Side-chain replacements in an antibody Fv modelled against an Acinetobacter winged helix-turn-helix protein

The starting design was an antibody Fv of 233 residues, posed against a winged helix-turn-helix domain-containing protein from Acinetobacter. All structures and changes in binding were computed, and none was measured. Residues are numbered sequentially along each chain, not by an antibody convention.

Target sequence: MSNLMNPAHIEIFKRFMAVIKAVNSLRVATRSEINKIALPNLSSRSAQRYLSELVDEGYLRYIGNPRSEYRYFITDKARELFQSLLKSGGNDA

Starting design: VH: EVQLVESGGGLVQPGRSLRLSCTTSGFTFRKSTSSWFRQAPGKGLEWVGFIRDKTKNYTAEYAAFVKGRFTISRDDSRSIAYLQMTSLKPEDTAVYYCSRGSQVDLSAVYWGQGTLVTVSS VL: DILMTQTPLSLSVTPGQPASISCKSSQSLLRFNRYNPLYWYLQKPGQSPQLLIYEAEFRYSGVPERFSGSGSGTDFTLKIRRVEAEDVGVYYCMQALQPPYTFGQGTKVEIK

Predicted starting complex, target first:
């Protein structure tokens, strides 16, 4: 497909991995916690939109409602990807 | 505020059909899994089934005891979920609850107040 | 199907004393050596169920700190450090590992 790594694609991937790692580390994480740890350069609105996109793509799930802060979890899809990509550091229980 | 209100319950004869509605507000219904549970009088909770959102092609799953008699559907434009029950049996007598889960699983966080279905001859 | 077994089925507790409810699954609920999709609900008299604990151990928003969940795999416990009058009702565990999602039989908690 592409023969060259696009720097913007690398940064997008790093952002994704940072979010997945943060939620996995906390096991259950709020938007505020994820924002602070993995998305420090995003506004709260942008972070919420990004997390909503990860939910829509099946990488996160959540409990809560629009009137309270959501609590996010890793899905099977994200966990399988995380384990596959980060096998040396990804399998602690 | 999240609200789920079941309606359509009542007394019906065995073998007949009934449609329950779950009217929702206070959350983005079209992005949520919609679930149904029931509880026979004096008994415990049972999962009936769920229907996923559009991103999962509205797939639905059901408990074995419905055996093709119940169908879950949804109207995202009106934020209403439905439970269509056919070939009702006395053992289907229960309070039926609709519930909201997350987009990708069934952690039932909010429950309606329930609607009673009595199947009796 | 995953069978969920609760013990005891009934529990009478003096106000201010601890309570403990066991939930055992017929097969392990543990995923990726880290997560247990096990949920605890309370149904107070005349009310709909309300979520207390999700993923075996996390309190849902607004749930008092006297409630705690623990366990992994097949054995799970809900504890109430000091039972209050408002805690009466029937407690259910539920597994959400795979359909059909299943509940324990319920544990009725009463004040004595």
């Amino acid at each position: 497909m592409s023969n060259l790594m696009n720097p913007a694609h690398i940064e997008i991937f790093k952002r994704f991995m940072a979010v997945i790692k943060a939620v996995n580390s906390l096991r259950v994480a709020t938007r505020s916690e994820i924002n602070k740890i993995a998305l420090p350069n995003l506004s709260s609105r942008s972070a919420q939109r990004y997390l909503s996109e990860l939910v829509d793509e099946g990488y996160l799930r959540y409990i809560g409602n629009p009137r309270s802060e959501y609590r996010y979890f890793i899905t099977d899809k994200a966990r399988e990807l995380f384990q596959s990509l980060l096998k040396s550091g990804g399998n602690d229980a | 505020e999240v609200q789920l209100v079941e309606s359509g319950g009542g007394l019906v004869q065995p073998g007949r059909s009934l449609r329950l509605s779950c009217t929702t507000s206070g959350f983005t219904f079209r992005k949520s899994t919609s679930s149904w549970f029931r509880q026979a009088p004096g008994k415990g909770l049972e999962w009936v089934g769920f229907i996923r959102d559009k991103t999962k092609n509205y797939t639905a799953e059901y408990a074995a005891f419905v055996k093709g008699r119940f169908t879950i559907s949804r109207d995202d434009s009106r934020s209403i979920a439905y439970l269509q029950m056919t070939s009702l049996k006395p053992e289907d007598t229960a309070v039926y609850y609709c519930s909201r889960g997350s987009q990708v699983d069934l952690s039932a966080v909010y429950w309606g107040q329930g609607t009673l279905v009595t199947v009796s001859s | 199907d995953i069978l969920m077994t609760q013990t005891p089925l009934s529990l009478s507790v003096t106000p201010g004393q601890p309570a403990s409810i066991s939930c055992k699954s017929s097969q392990s609920l543990l995923r990726f050596n880290r997560y247990n999709p096990l949920y605890w609900y309370l149904q107070k008299p005349g009310q709909s169920p309300q979520l207390l604990i999700y993923e075996a151990e996390f309190r849902y928003s607004g749930v008092p700190e006297r409630f705690s969940g623990s366990g992994s795999g097949t054995d799970f416990t809900l504890k109430i450090r000091r039972v209050e009058a408002e805690d009466v009702g029937v407690y259910y565990c539920m597994q959400a590992l795979q359909p059909p999602y299943t509940f324990g039989q319920g544990t009725k908690v009463e004040i004595k």

Heavy-chain CDR-H3 lay along target R61 to N65, a strand and the loop following it, with heavy-chain D105 forming a salt bridge to target R61. Light-chain CDR-L1 met target R27 and the helical residues D76 and R79, while CDR-L2 contacted target R27, V28, R61, I63 and F73. Each candidate was made from, and compared with, the best design so far, termed the incumbent.

1. The replacement V104N altered a heavy-chain CDR-H3 valine that packed against target R61. The candidate's predicted affinity was higher than that of the starting design, and it became the incumbent. The asparagine still touched R61 and added hydrogen bonds to the backbone of target V55 and L60. Its short amide probably satisfied polar groups that valine could not.

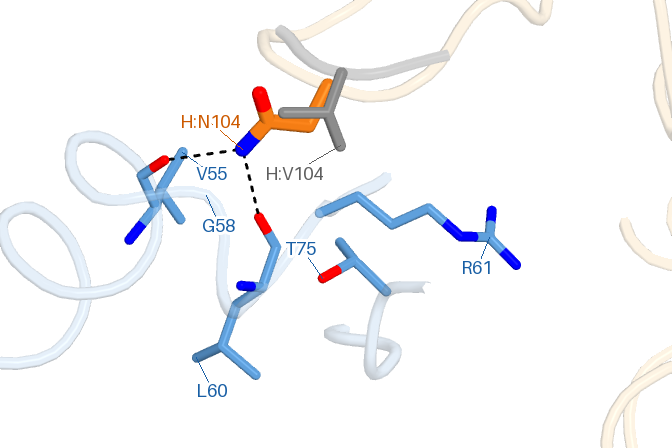
Heavy-chain V104N near target V55, L60 and R61, with the old side chain gray, the new one orange and target residues blue. Each close-up shows one of several predicted models, with close polar atoms joined by dashes; the text goes by what most predictions agree on, which may be fewer bonds.

2. Light-chain Y39Q replaced a CDR-L1 tyrosine that only grazed target R61 and I63. The candidate was predicted to perform much like the incumbent, which was retained. The glutamine made no persistent target contact, suggesting that the ring had contributed little.

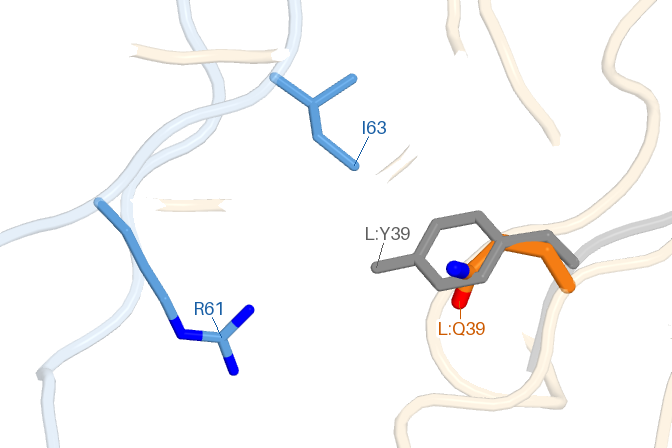
Light-chain Y39Q with target R61 and I63.

3. Light-chain N33, in CDR-L1, was hydrogen-bonded to the backbone of the target's terminal residue, A93, before the replacement N33K. This was predicted to leave the Fv far less able to bind, and it was discarded. The complex could not be modelled reliably, so contacts offered no explanation. A long, positive side chain may have been hard to accommodate here.

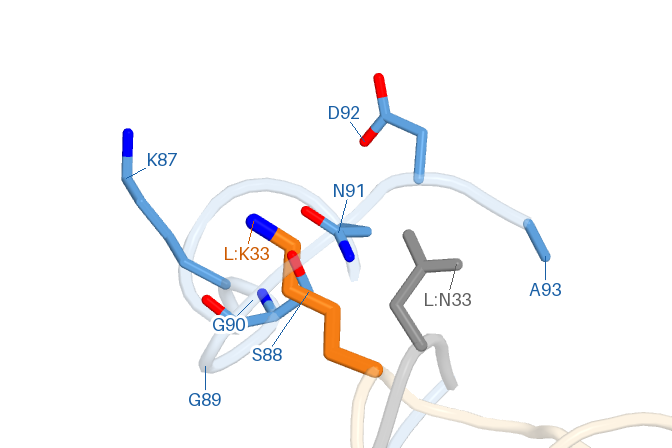
Light-chain N33K, laid onto the earlier design's pose, beside target K87 to A93.

4. Heavy-chain N104R exchanged the asparagine that bonded to the backbone of target V55 and L60 and packed on R61. Judged against the incumbent, the candidate's modelled hold was looser, and N104 was kept. The arginine merely brushed target G58 and R61. Heavy-chain Q103 also lost its hydrogen bond to target D56, and heavy-chain D105 its salt bridge to R61. A bulky positive group beside a target arginine plausibly unsettled the loop.

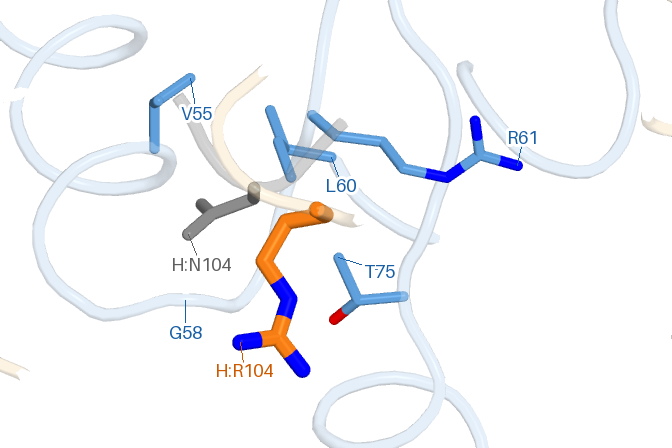
Heavy-chain N104R with target V55, G58, L60 and R61.

5. Light-chain E57S shortened a CDR-L2 glutamate that formed a salt bridge with target R27. The candidate roughly tied with the incumbent on predicted affinity and was not adopted. The serine scarcely reached R27. The lost ion pair was evidently dispensable, perhaps because water competes well for charges on an exposed loop.

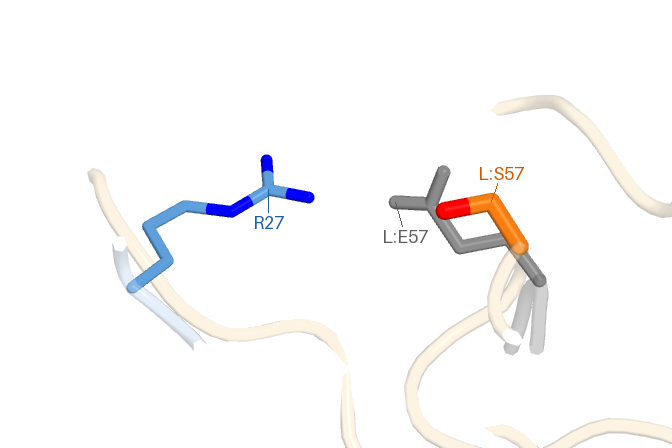
Light-chain E57S with target R27.

6. Heavy-chain D105Q concerned the CDR-H3 aspartate that packed against target R61 and I63 and was salt-bridged to R61. The replacement was computed to reduce affinity greatly and was rejected. No dependable pose emerged. Glutamine is both neutral and longer, so the likely cause was the loss of a well-placed negative charge opposite R61, although size may also have mattered.

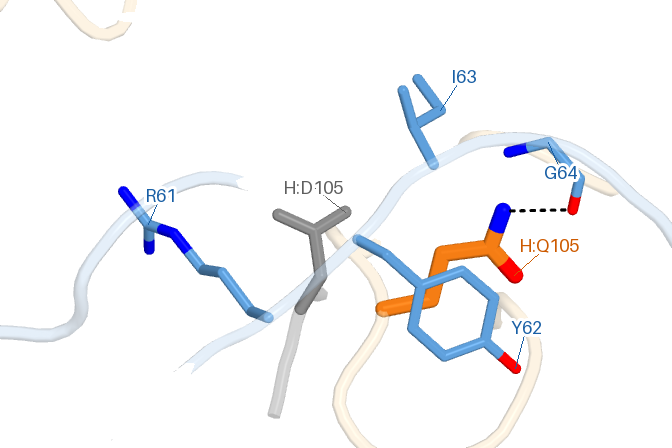
Heavy-chain D105Q with target R61 to G64.

7. Light-chain F32V replaced a CDR-L1 phenylalanine resting on target T75, D76 and R79. Predicted affinity rose above the incumbent's, and the candidate took its place. The valine packed against target D76, R79 and E80, and its backbone hydrogen-bonded to D76. Neighbouring light-chain N33 now bonded to the backbone of target I74, although some contacts elsewhere lapsed. The smaller side chain probably let the loop settle closer to the start of this helix.

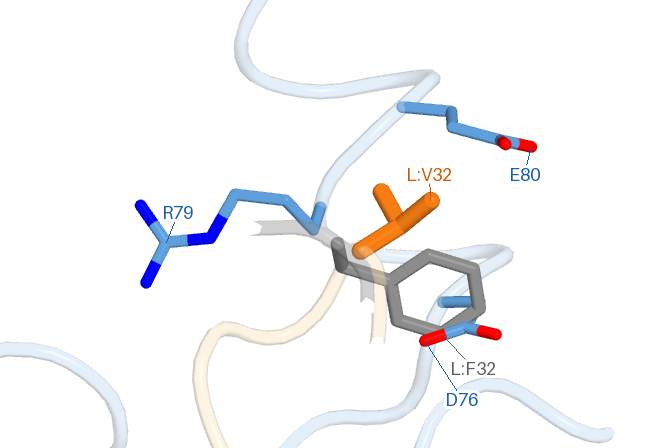
Light-chain F32V with target D76, R79 and E80, the old binder laid onto the new pose.

8. Light-chain N33S altered the asparagine that by then packed on target I74 and T75, bonded to the I74 backbone and, through its own backbone, to target D76. In the predictions the candidate outperformed the incumbent and succeeded it. The serine packed against I74, T75 and D76 and hydrogen-bonded to D76 through both hydroxyl and backbone. A small donor seemed to suit this carboxylate, enough to offset the loss of the salt bridge between light-chain R31 and D76.

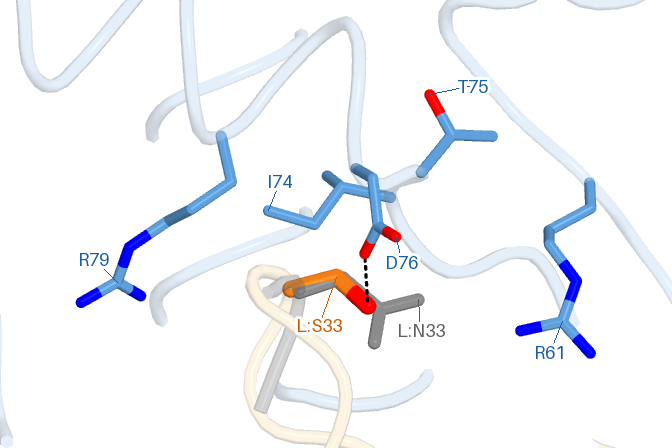
Light-chain N33S with target I74, T75, D76 and R79.

9. Light-chain V32T and F58H were introduced together. The valine bonded through its backbone to target D76 and packed on D76, R79 and E80, while the CDR-L2 phenylalanine lay against target R27 and V28. The pair was expected to leave the Fv much less able to bind and was dropped. The candidate had no reliable pose. Both replacements made a nonpolar packing group more polar, which may have been costly, but their effects could not be separated.

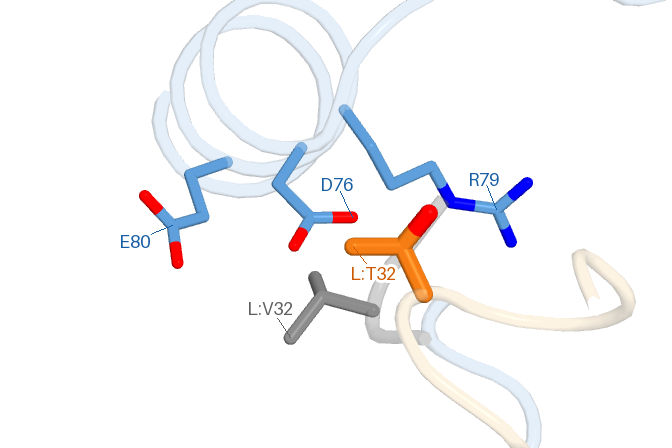
Light-chain V32T, laid onto the earlier design's pose, with target D76, R79 and E80.

10. Heavy-chain L106P and Y110D were combined in CDR-H3. The leucine had no lasting target contact, whereas the tyrosine packed on target N65 and bonded to the backbone of G64 and N65. The candidate's modelled hold was firmer, and it became the incumbent. The proline only skimmed target R61, and the aspartate made no stable contact. Elsewhere, heavy-chain E1 gained a salt bridge to target R67, heavy-chain K31 a hydrogen bond to target S52, and heavy-chain R100 a bond to the target G64 backbone. The benefit was therefore probably indirect, perhaps a stiffened or repositioned loop, and could not be assigned to either replacement.

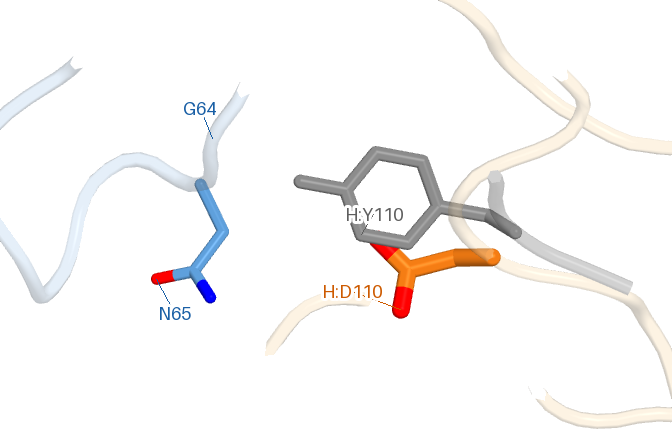
Heavy-chain Y110D with target G64 and N65.

11. Light-chain P37G replaced a CDR-L1 proline that had no regular contact with the target. Predicted affinity was about level with the incumbent's, and the proline stayed. The glycine likewise made no contact. Some interactions shifted, including loss of the bridge between heavy-chain E1 and target R67, but the added backbone freedom appeared to matter little.

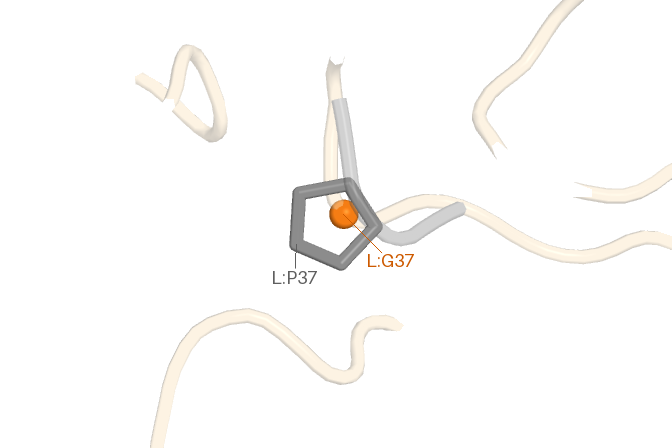
Light-chain P37G, with no target residue close enough to be drawn.

12. Light-chain R31S was paired with light-chain S33N. In the incumbent, R31 was again salt-bridged to target D76, and S33 bonded to D76 while packing on target I74 to D76. The pair was computed to reduce affinity and was not carried forward. The new serine had no sustained contact. The asparagine still bonded to D76 but packed on target R79 instead, and light-chain V32 lost its backbone bond to D76. A weakened network around D76 was the likely cause, consistent with the earlier preference for serine at position 33, although the share due to R31S was unknown.

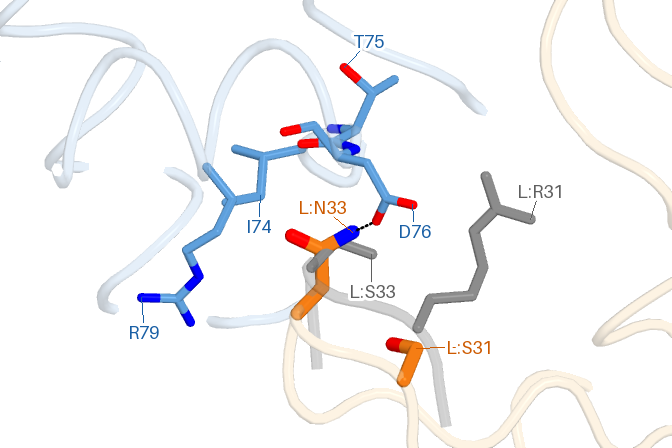
Light-chain R31S and S33N with target I74, T75, D76 and R79.

13. Light-chain V32Y and S33A changed adjacent residues that both hydrogen-bonded to target D76, the valine also packing on D76 and R79 and the serine on I74 to D76. The candidate's predicted affinity was far below that of the incumbent, which remained. The tyrosine packed on target D76, R79 and E80 and formed hydrogen bonds to R79 and E80, but the alanine made no consistent contact, and neither bonded to D76. The added bulk, the missing hydroxyl or both may have displaced the loop.

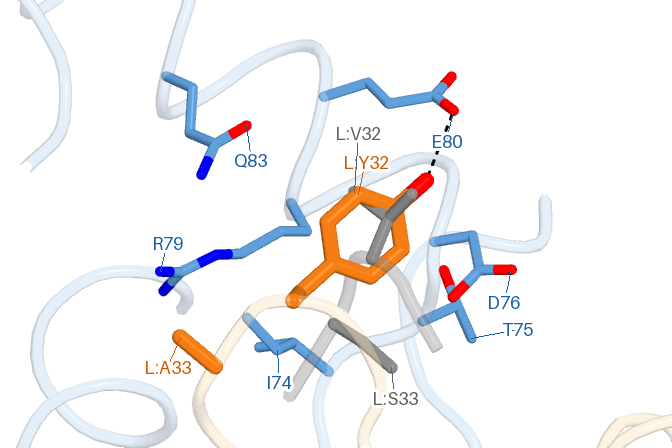
Light-chain V32Y and S33A with target I74 to D76, R79, E80 and Q83.

14. Light-chain A96S added a hydroxyl to a CDR-L3 residue with no steady contact to the target. The candidate was modelled as performing like the incumbent and was set aside. The serine also stayed clear of the target. The bridge between light-chain R31 and target D76 lapsed, apparently at little cost.

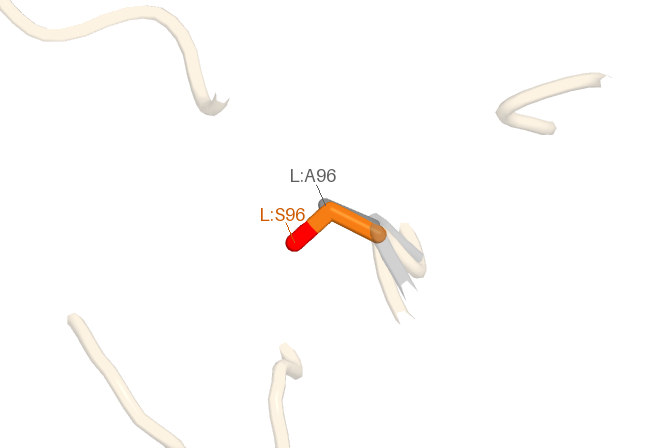
Light-chain A96S, with no target residue near enough to be shown.

15. Light-chain S33R replaced the serine that packed on target I74 to D76 and hydrogen-bonded to D76. This was predicted to leave the Fv far less able to bind, and the incumbent stood. The arginine did not pair with D76 and only glanced off target S88, while light-chain V32 lost its backbone bond to D76. As with lysine, the side chain was probably too long for the site, and nearby target R79 may have repelled it.

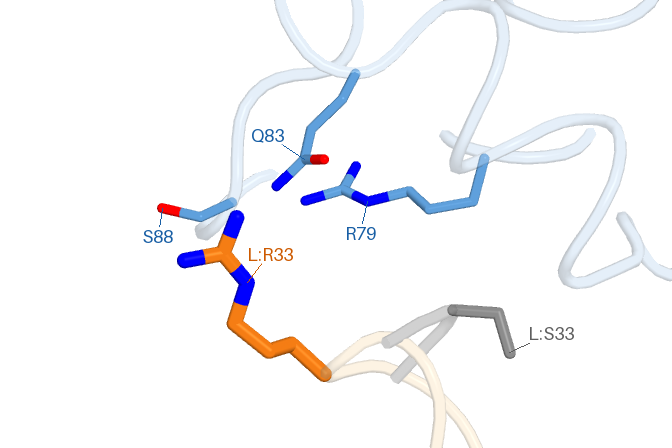
Light-chain S33R with target R79, Q83 and S88, the old binder laid onto the new pose.

The best design overall was candidate 10, carrying heavy-chain V104N, L106P and Y110D and light-chain F32V and N33S. It was predicted to bind far better than the starting design, with a confidently modelled interface.

Final design: VH: EVQLVESGGGLVQPGRSLRLSCTTSGFTFRKSTSSWFRQAPGKGLEWVGFIRDKTKNYTAEYAAFVKGRFTISRDDSRSIAYLQMTSLKPEDTAVYYCSRGSQNDPSAVDWGQGTLVTVSS VL: DILMTQTPLSLSVTPGQPASISCKSSQSLLRVSRYNPLYWYLQKPGQSPQLLIYEAEFRYSGVPERFSGSGSGTDFTLKIRRVEAEDVGVYYCMQALQPPYTFGQGTKVEIK

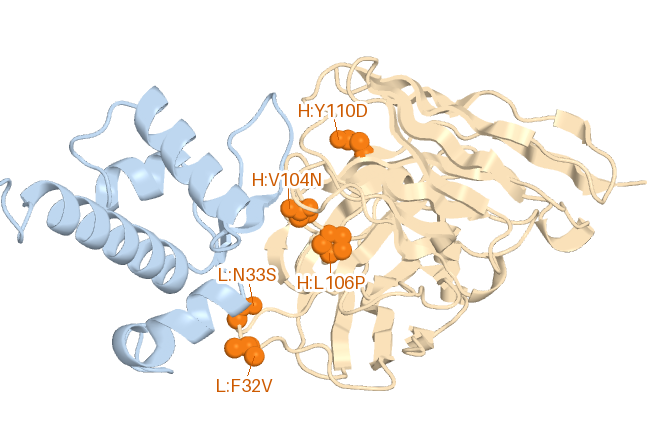
The final complex, with the target pale blue, the binder pale orange and side chains differing from the start as orange spheres.

The predictions favored a binder that engaged both the target strand at R61 to I63 and the helix beginning at D76. Along the strand, they favored aspartate at heavy-chain 105 opposite R61, in an interface where heavy-chain S102 and Q103 met Y62, light-chain E55 also paired with R61, and heavy-chain V109 and light-chain Y54 and Y60 covered I63. A short amide was preferred to valine or arginine at heavy-chain 104, although its contacts did not persist in the final model. Heavy-chain P106 and D110 were favored only as a pair.

At the helix, the predictions favored a compact nonpolar residue at light-chain 32 and a small hydrogen-bond donor at light-chain 33, placing both backbones and the serine hydroxyl against target D76. Light-chain Y39, E57, P37 and A96 each tolerated the replacement tried. The changes to avoid were long positive side chains at light-chain 33 or heavy-chain 104, neutralizing heavy-chain D105, and making light-chain 32 and 58 more polar together.